Engineer: A phenylalanine on a loop, with a tryptophan nearby, marks this site on DNA polymerase III subunit chi from Sphingosinicella.

The target sequence is: MSDALTPVGFYHCTRSRPFDVVPVLAGKAIEAGHRVLVHASHGNELDALDSHLWTYDPGSFLPHGRDNPAVQPVLLSDDFAPANGADLLISVGGKLPGDPAVFARVLYLFDGNDEDSLTAARAHWRALKAREGVQPVYWTQSEKGGWQKAG

The starting minibinder, 73 residues long, is: MSEEEIDEIAEKARKYLKEGEYEKLKDVIKEVEKYGESNLEKFIEKLGKIKNKKNALKKLEKMFEFLKKVFSQ

Modelled complex:
């Protein structure tokens, strides 16, 4: 349980919306050998994300789905159960699992231009700083859109 | 299913995409449905809307490379 800390990256999205960041992060994760769970809280968010992952780059293919989880390198779900064998969580719906340490890595993406999202992110940050087994890490976007560690 | 069988399906799929035969493309891909039939139908729909045919063909080829991994042990 406490042999290694699970990094929980807080991605403060300013130049990109969280949905726009998902295909980049998920693509890198599956190239590195991870299986990914992408969590959103509502069905309409999952539908929009599903459509976006098919169309964000006309010449690319990011294998994903909501159905038949065992074959999905990237599973889209409103549940935190890693039914596809995911070891990496990407959260875009504003929530975190009760125990983030069940994952090897967590990426919490939030809209830095939305006050409710900022408030939720700060609350999650404070809760995770008090928790054993996890290591919150804060990321901000540069002017060009690259990610910089800020704490 | 063998990589040769998947390659044969991929060649037919490439032909049907070039010809705009989207119902035949859908039928050919059903034989590799471990990815999920509703996902394949969504994929074919979006593929047909891509204006640049080179991009559409590239995306189709990448899908078949993924399917080879799904069917290989």
């Amino acid at each position: 349980m406490s042999d290694a800390l699970t990094p929980v990256g807080f991605y403060h999205c300013t130049r990109s919306r969280p949905f726009d960041v998902v295909p980049v992060l998920a693509g890198k994760a599956i190239e590195a050998g991870h299986r990914v769970l992408v969590h959103a809280s509502h069905g309409n968010e999952l539908d929009a994300l599903d459509s976006h992952l098919w169309t964000y780059d006309p010449g690319s293919f990011l294998p994903h789905g909501r159905d038949n989880p065992a074959v999905q390198p990237v599973l889209l779900s409103d549940d935190f159960a890693p039914a596809n064998g995911a070891d990496l969580l990407i959260s875009v719906g504003g929530k975190l699992p009760g125990d983030p340490a069940v994952f090897a890595r967590v990426l919490y993406l939030f809209d830095g231009n939305d006050e409710d999202s900022l408030t939720a992110a700060r609350a999650h940050w404070r809760a995770l700083k008090a928790r054993e087994g996890v290591q919150p890490v804060y990321w901000t976007q540069s002017e060009k859109g690259g990610w910089q560690k800020a704490g | 299913m063998s990589e040769e069988e998947i390659d044969e399906i991929a060649e037919k799929a490439r032909k049907y995409l070039k010809e705009g035969e989207y119902e035949k493309l859908k039928d050919v891909i059903k034989e590799v449905e471990k990815y999920g039939e509703s996902n394949l139908e969504k994929f074919i729909e979006k593929l047909g809307k891509i204006k640049n045919k080179k991009n559409a063909l590239k995306k189709l080829e990448k899908m078949f490379e993924f399917l080879k991994k799904v069917f290989s042990q």

Analyst: Every structure and binding outcome here is computed, and none is measured. Each design is compared with its parent, the best design so far.

Engineer: Binder K62, in helix 4, hydrogen-bonds to the backbone of target G59 and rests against S60 and F61. Would you expect K62V to loosen the binder's hold?

Analyst: Yes, the predicted hold loosens, and the binder has no reliable placement. Valine is short and has no side-chain donor, so it probably cannot secure the target loop as lysine does. K62 stays.

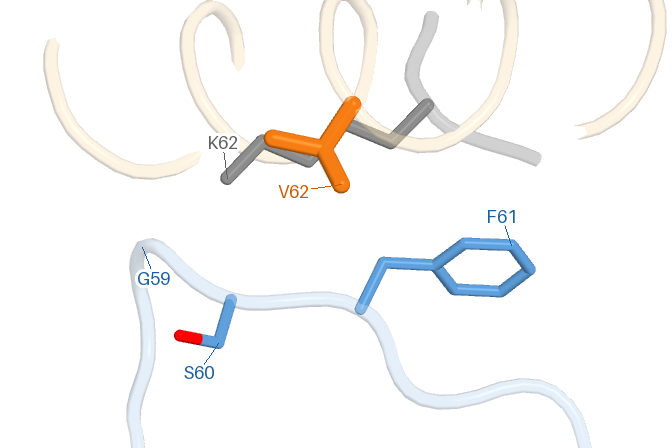
K62V beside target G59, S60 and F61, with the old side chain gray, the new one orange and target residues blue. The close-ups each come from a single predicted structure, whose polar contacts are dashed; the text counts only contacts that most of the models share.

Engineer: G36, in a binder loop, has no consistent target contact. Does G36L favour binding or disfavour it?

Analyst: Neither, the prediction suggests. Leucine reaches target F61 and the binder shifts, so the rearrangement may offset the added contact. The parent is kept.

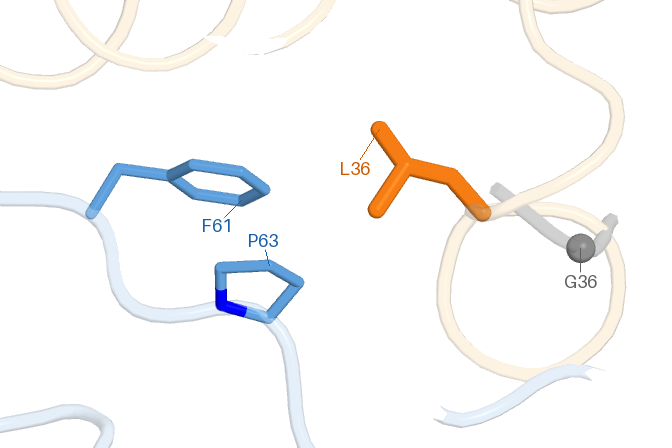
G36L near target F61 and P63, with the old binder superimposed on the new pose.

Engineer: In binder helix 3, F43 lies against target W54 and F61, and K46 against target W54 and T55. Would F43E with K46H raise or lower binding relative to the parent?

Analyst: Lower it, most likely, and no dependable pose is predicted. A charged glutamate may suit those aromatic rings poorly, but the two swaps' effects cannot be separated. Both are dropped.

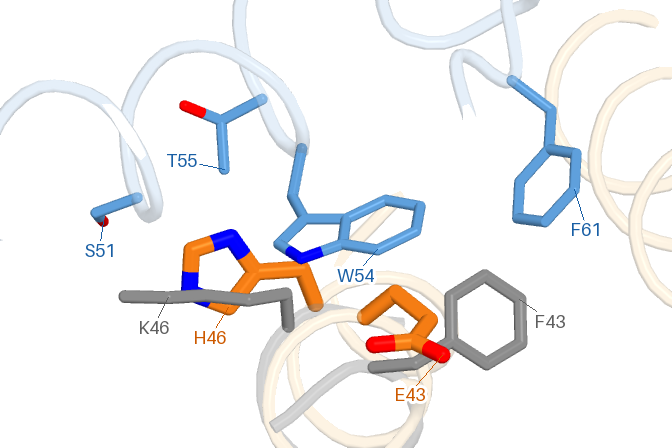
F43E and K46H with target S51, W54, T55 and F61.

Engineer: Binder K34, in helix 2, grazes target V71, while binder F66, in helix 4, sits against target F61, P63 and P73. After K34G and F66S, does the binder attach better?

Analyst: No, it is predicted to attach less well, and its placement becomes uncertain. Losing a ring from that nonpolar patch could explain it, though glycine may also weaken helix 2. Neither swap is kept.

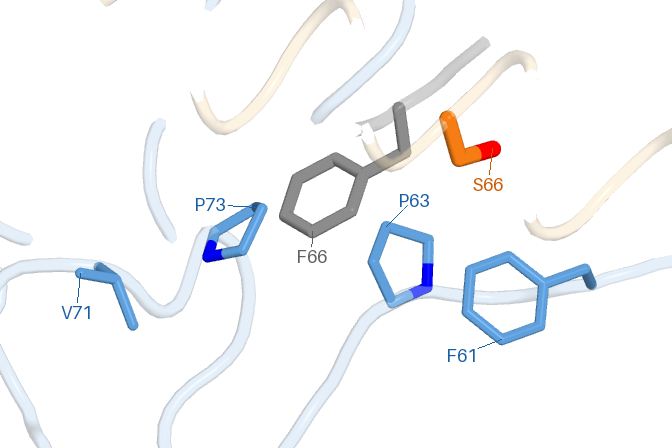
F66S with target F61, P63, V71 and P73.

Engineer: Take binder K34 alone, with its light touch on target V71. Is K34P harmful or helpful?

Analyst: Neither, apparently: computed binding is about the same. Proline brushes V71 too, suggesting that the lysine contributes little here. The parent stands.

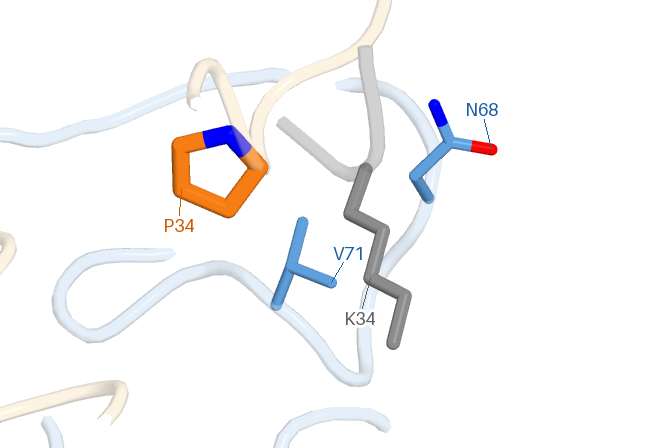
K34P near target N68 and V71.

Engineer: Back to binder F66, against target F61, P63 and P73. Would you expect F66T alone to loosen the hold?

Analyst: Yes, the modelled hold loosens, again without a trustworthy pose. Threonine, like serine, is probably too small and polar to cover a phenylalanine and two prolines. F66 stays.

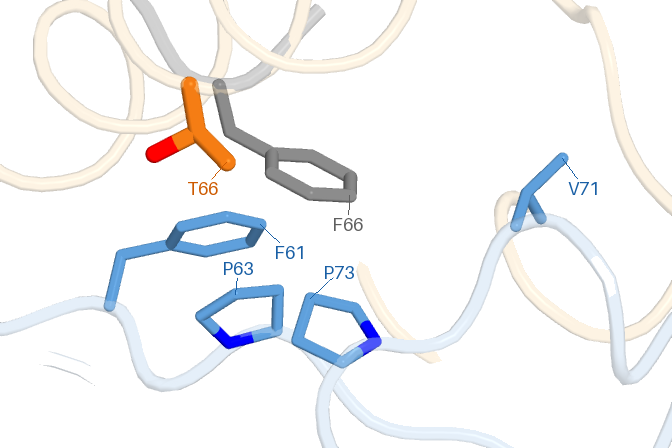
F66T superimposed on the earlier design's pose, with target F61, P63, V71 and P73.

Engineer: Binder F43 contacts target W54 and F61. Does F43G favour binding or disfavour it?

Analyst: It favours predicted binding, and this design becomes the parent. Glycine only skims W54, but the binder shifts and its N39 gains a hydrogen bond to the backbone of target H64. The bulky ring may have been obstructing a better fit despite its contacts.

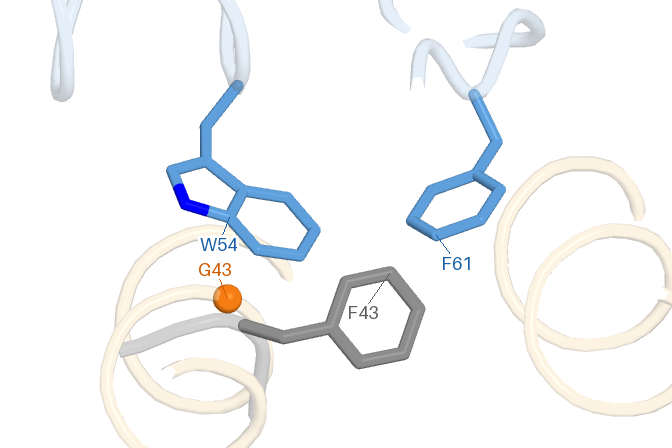
F43G beside target W54 and F61.

Engineer: Binder L67, in helix 4, makes no lasting target contact. Would L67Y raise or lower binding?

Analyst: Raise it, the prediction says, so it carries forward. Tyrosine lightly touches target W54 and F61, while binder N39 loses its bond to target H64 and binder K46 leaves target T55. These contacts do not readily explain the gain.

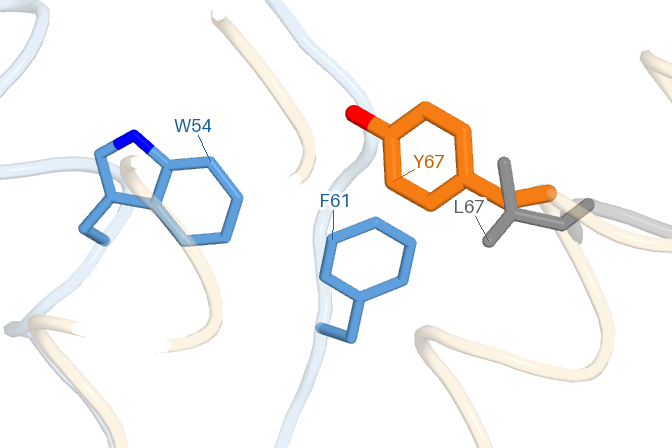
L67Y with target W54 and F61.

Engineer: E37, in a binder loop, also lacks a steady partner on the target. Does the binder attach better after E37I?

Analyst: Yes, it is predicted to attach better, and the swap is kept. Isoleucine has no steady contact either, but binder N39 now hydrogen-bonds to target Q72 and the H64 backbone, and binder Y67 settles against target F61. The benefit may be indirect, through the loop's shape or the loss of its charge.

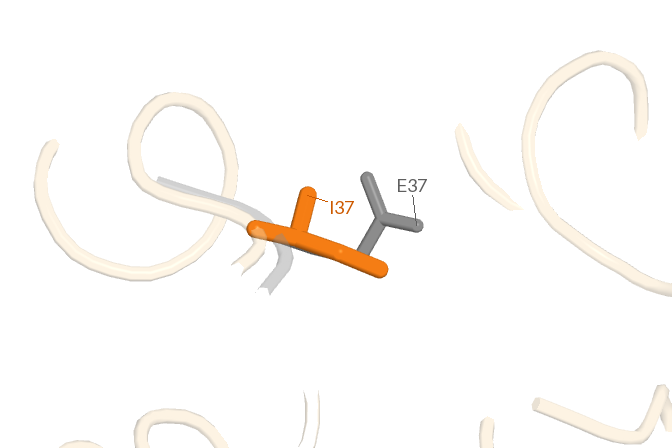
E37I, with no target residue near enough to draw.

Engineer: Binder N55, in helix 4, rests on target P58 and G59. Is N55P harmful or helpful?

Analyst: Very harmful to predicted binding, so N55 stays. Proline retains only the P58 contact. Binder K59 gains contact with target S60, but binder K62 loses its bond to target G59 and binder Y67 leaves target F61. Proline's rigid backbone may disturb how the helix meets this loop.

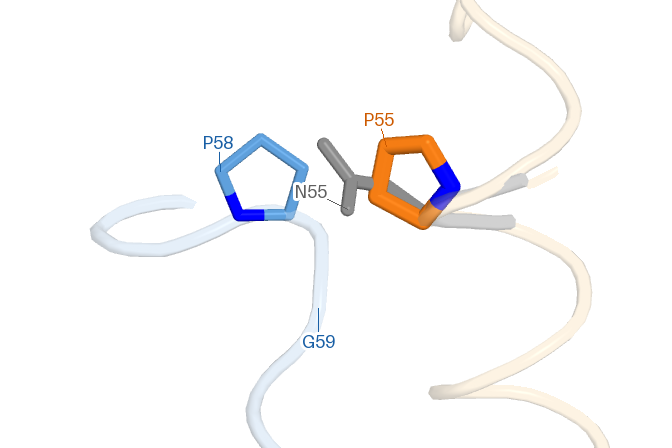
N55P beside target P58 and G59.

Engineer: Binder S38, in helix 3, hydrogen-bonds to target D67. Would you expect S38N to loosen the hold?

Analyst: Yes, the predicted hold loosens greatly. Asparagine still bonds to D67, and binder K59 gains contact with target S60, but binder I50 and Y67 come away from target P58 and F61, respectively. Making the same bond with a longer side chain may displace other parts of the interface. S38 stays.

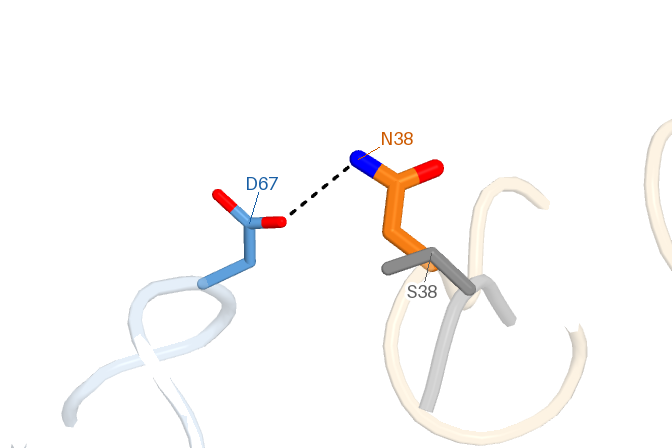
S38N with target D67.

Engineer: In helix 3, binder N39 hydrogen-bonds to target Q72 and the H64 backbone. Binder K46 bonds to target S51 and lies against W54. Does N39S with K46V favour binding or disfavour it?

Analyst: The pair favours computed binding and gives the new parent. Serine keeps the Q72 bond and valine the W54 contact, although binder Y67 and F71 lose their packing against target F61 and N68, respectively. Shorter side chains may fit more comfortably, but neither swap can be credited alone.

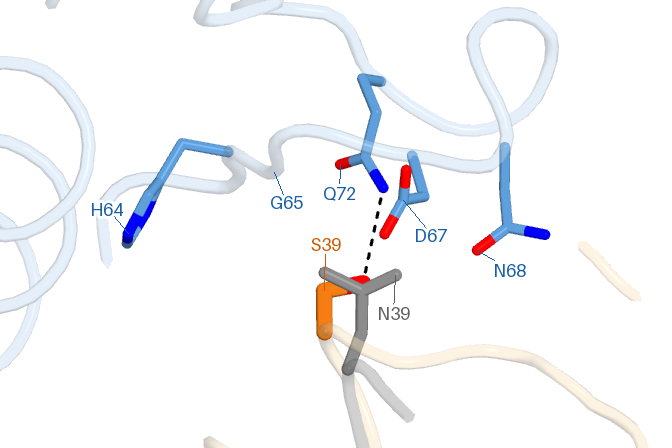
N39S with target H64, G65, D67, N68 and Q72.

Engineer: Binder G36 now hydrogen-bonds through its backbone to target N68. Relative to this parent, would G36H raise or lower binding?

Analyst: It is expected to lower it, so glycine stays. Histidine preserves the backbone bond, and the contacts leave the decline unexplained.

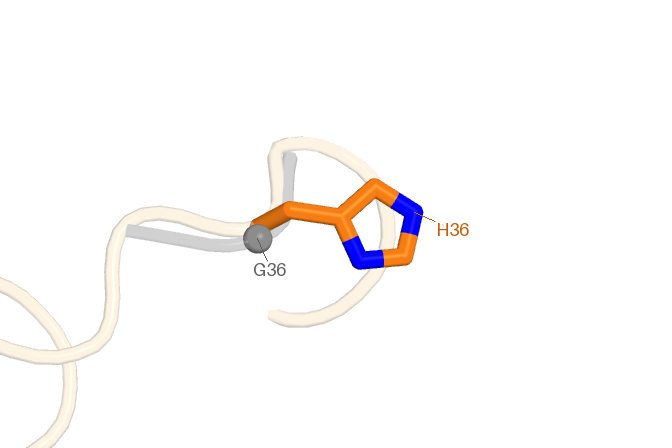
G36H, with no target residue close enough to show.

Engineer: Binder S39 hydrogen-bonds to target Q72. After S39H, does the binder attach better?

Analyst: No, less well in the prediction. Histidine meets target W54 and F61 and bonds to the H64 backbone, but gives up Q72. Both serine and asparagine can reach Q72, so that bond, or a compact side chain, may matter more than added packing. S39 stays.

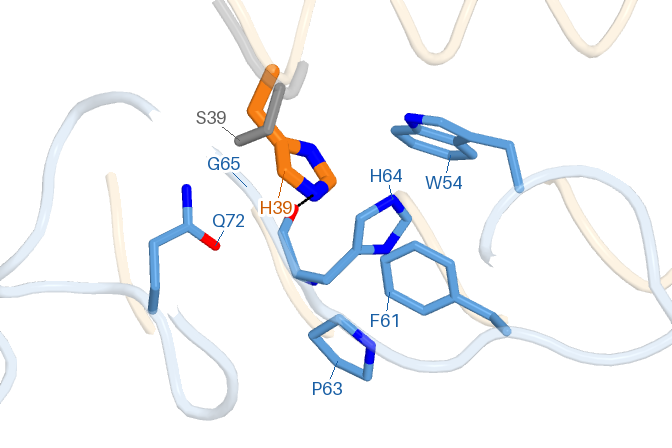
S39H among target W54, F61, P63, H64, G65 and Q72.

Engineer: Binder N55 still sits against target P58 and G59. Is N55W harmful or helpful?

Analyst: Harmful, with a large predicted loss. Tryptophan contacts target T55, D57 and P58 and bonds to the P58 backbone. Binder K42 moves from target W54 to D50, and binder V46 gains target S51. Meanwhile, binder K58 and K62 lose their respective contact and bond with target G59. Proline costs the same K62 bond, suggesting that both swaps unseat the helix from this loop. The parent is kept.

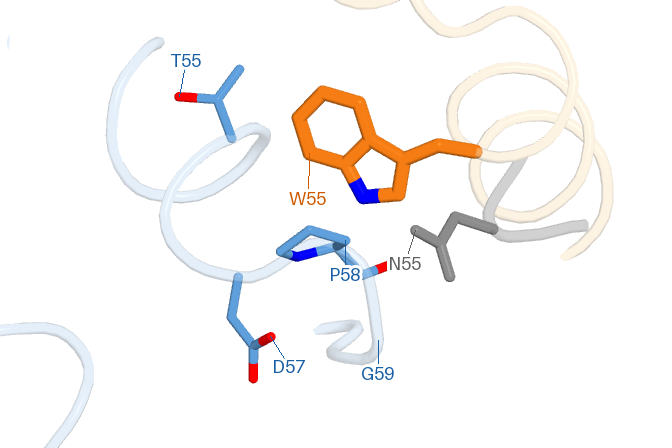
N55W with target T55, D57, P58 and G59.

Engineer: Return to binder G36 and its backbone bond to target N68. Would you expect G36T to loosen the hold?

Analyst: No, the modelled hold is about unchanged. Threonine makes the same bond, which apparently does not require glycine. The swap is not carried forward.

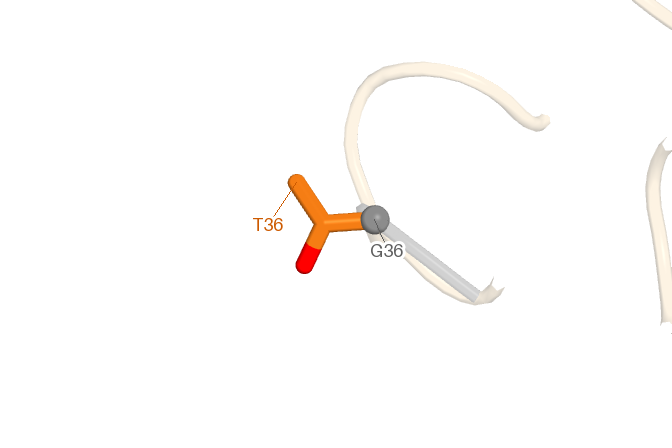
G36T, with no target residue within drawing range.

Engineer: Which design is best overall, and what does this target want from a binder?

Analyst: The best carries E37I, N39S, F43G, K46V and L67Y. Its predicted binding is far better than the start's, and its interface is modelled with confidence.

Its sequence is: MSEEEIDEIAEKARKYLKEGEYEKLKDVIKEVEKYGISSLEKGIEVLGKIKNKKNALKKLEKMFEFYKKVFSQ

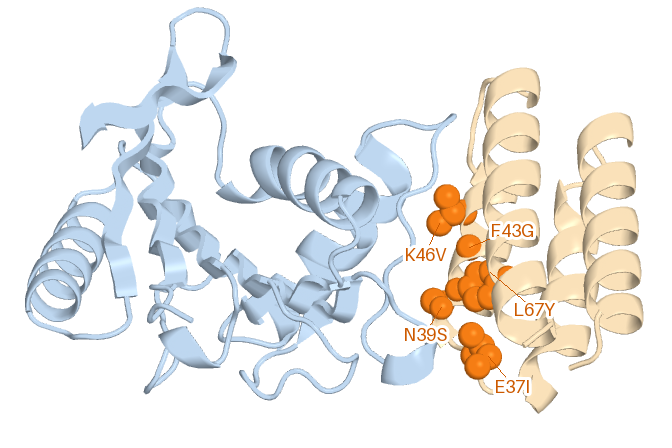
The whole final complex, with the target pale blue, the binder pale orange and side chains that differ from the start as orange spheres.

Analyst: The predictions favour nonpolar cover for the target's rings. Binder F66 lies against target F61, P63, V71 and P73, and binder M63 spans target W54 and F61. Binder K42 and V46 also cover W54, while binder V70 meets target V71.

They also favour hydrogen-bond donors for the target's backbone: binder K59 bonds to target W54, D57 and S60, and binder K62 to target G59. Nearby, binder I50, N55 and K58 fit around target P58 and G59.

At the polar patch, small side chains fare well, with binder S38 bonding to target D67 and binder S39 to target Q72. Target N68 meets binder I37 and the backbone of binder G36 and S38. Glycine at binder position 43 and tyrosine at 67 are favoured despite little direct contact.

In the binder, the predictions argue against small polar residues at 66, valine at 62, proline or tryptophan at 55, asparagine at 38, and histidine at 36 or 39. They favour side chains that preserve the fit against the target's loops over bulkier ones that add contacts at its expense.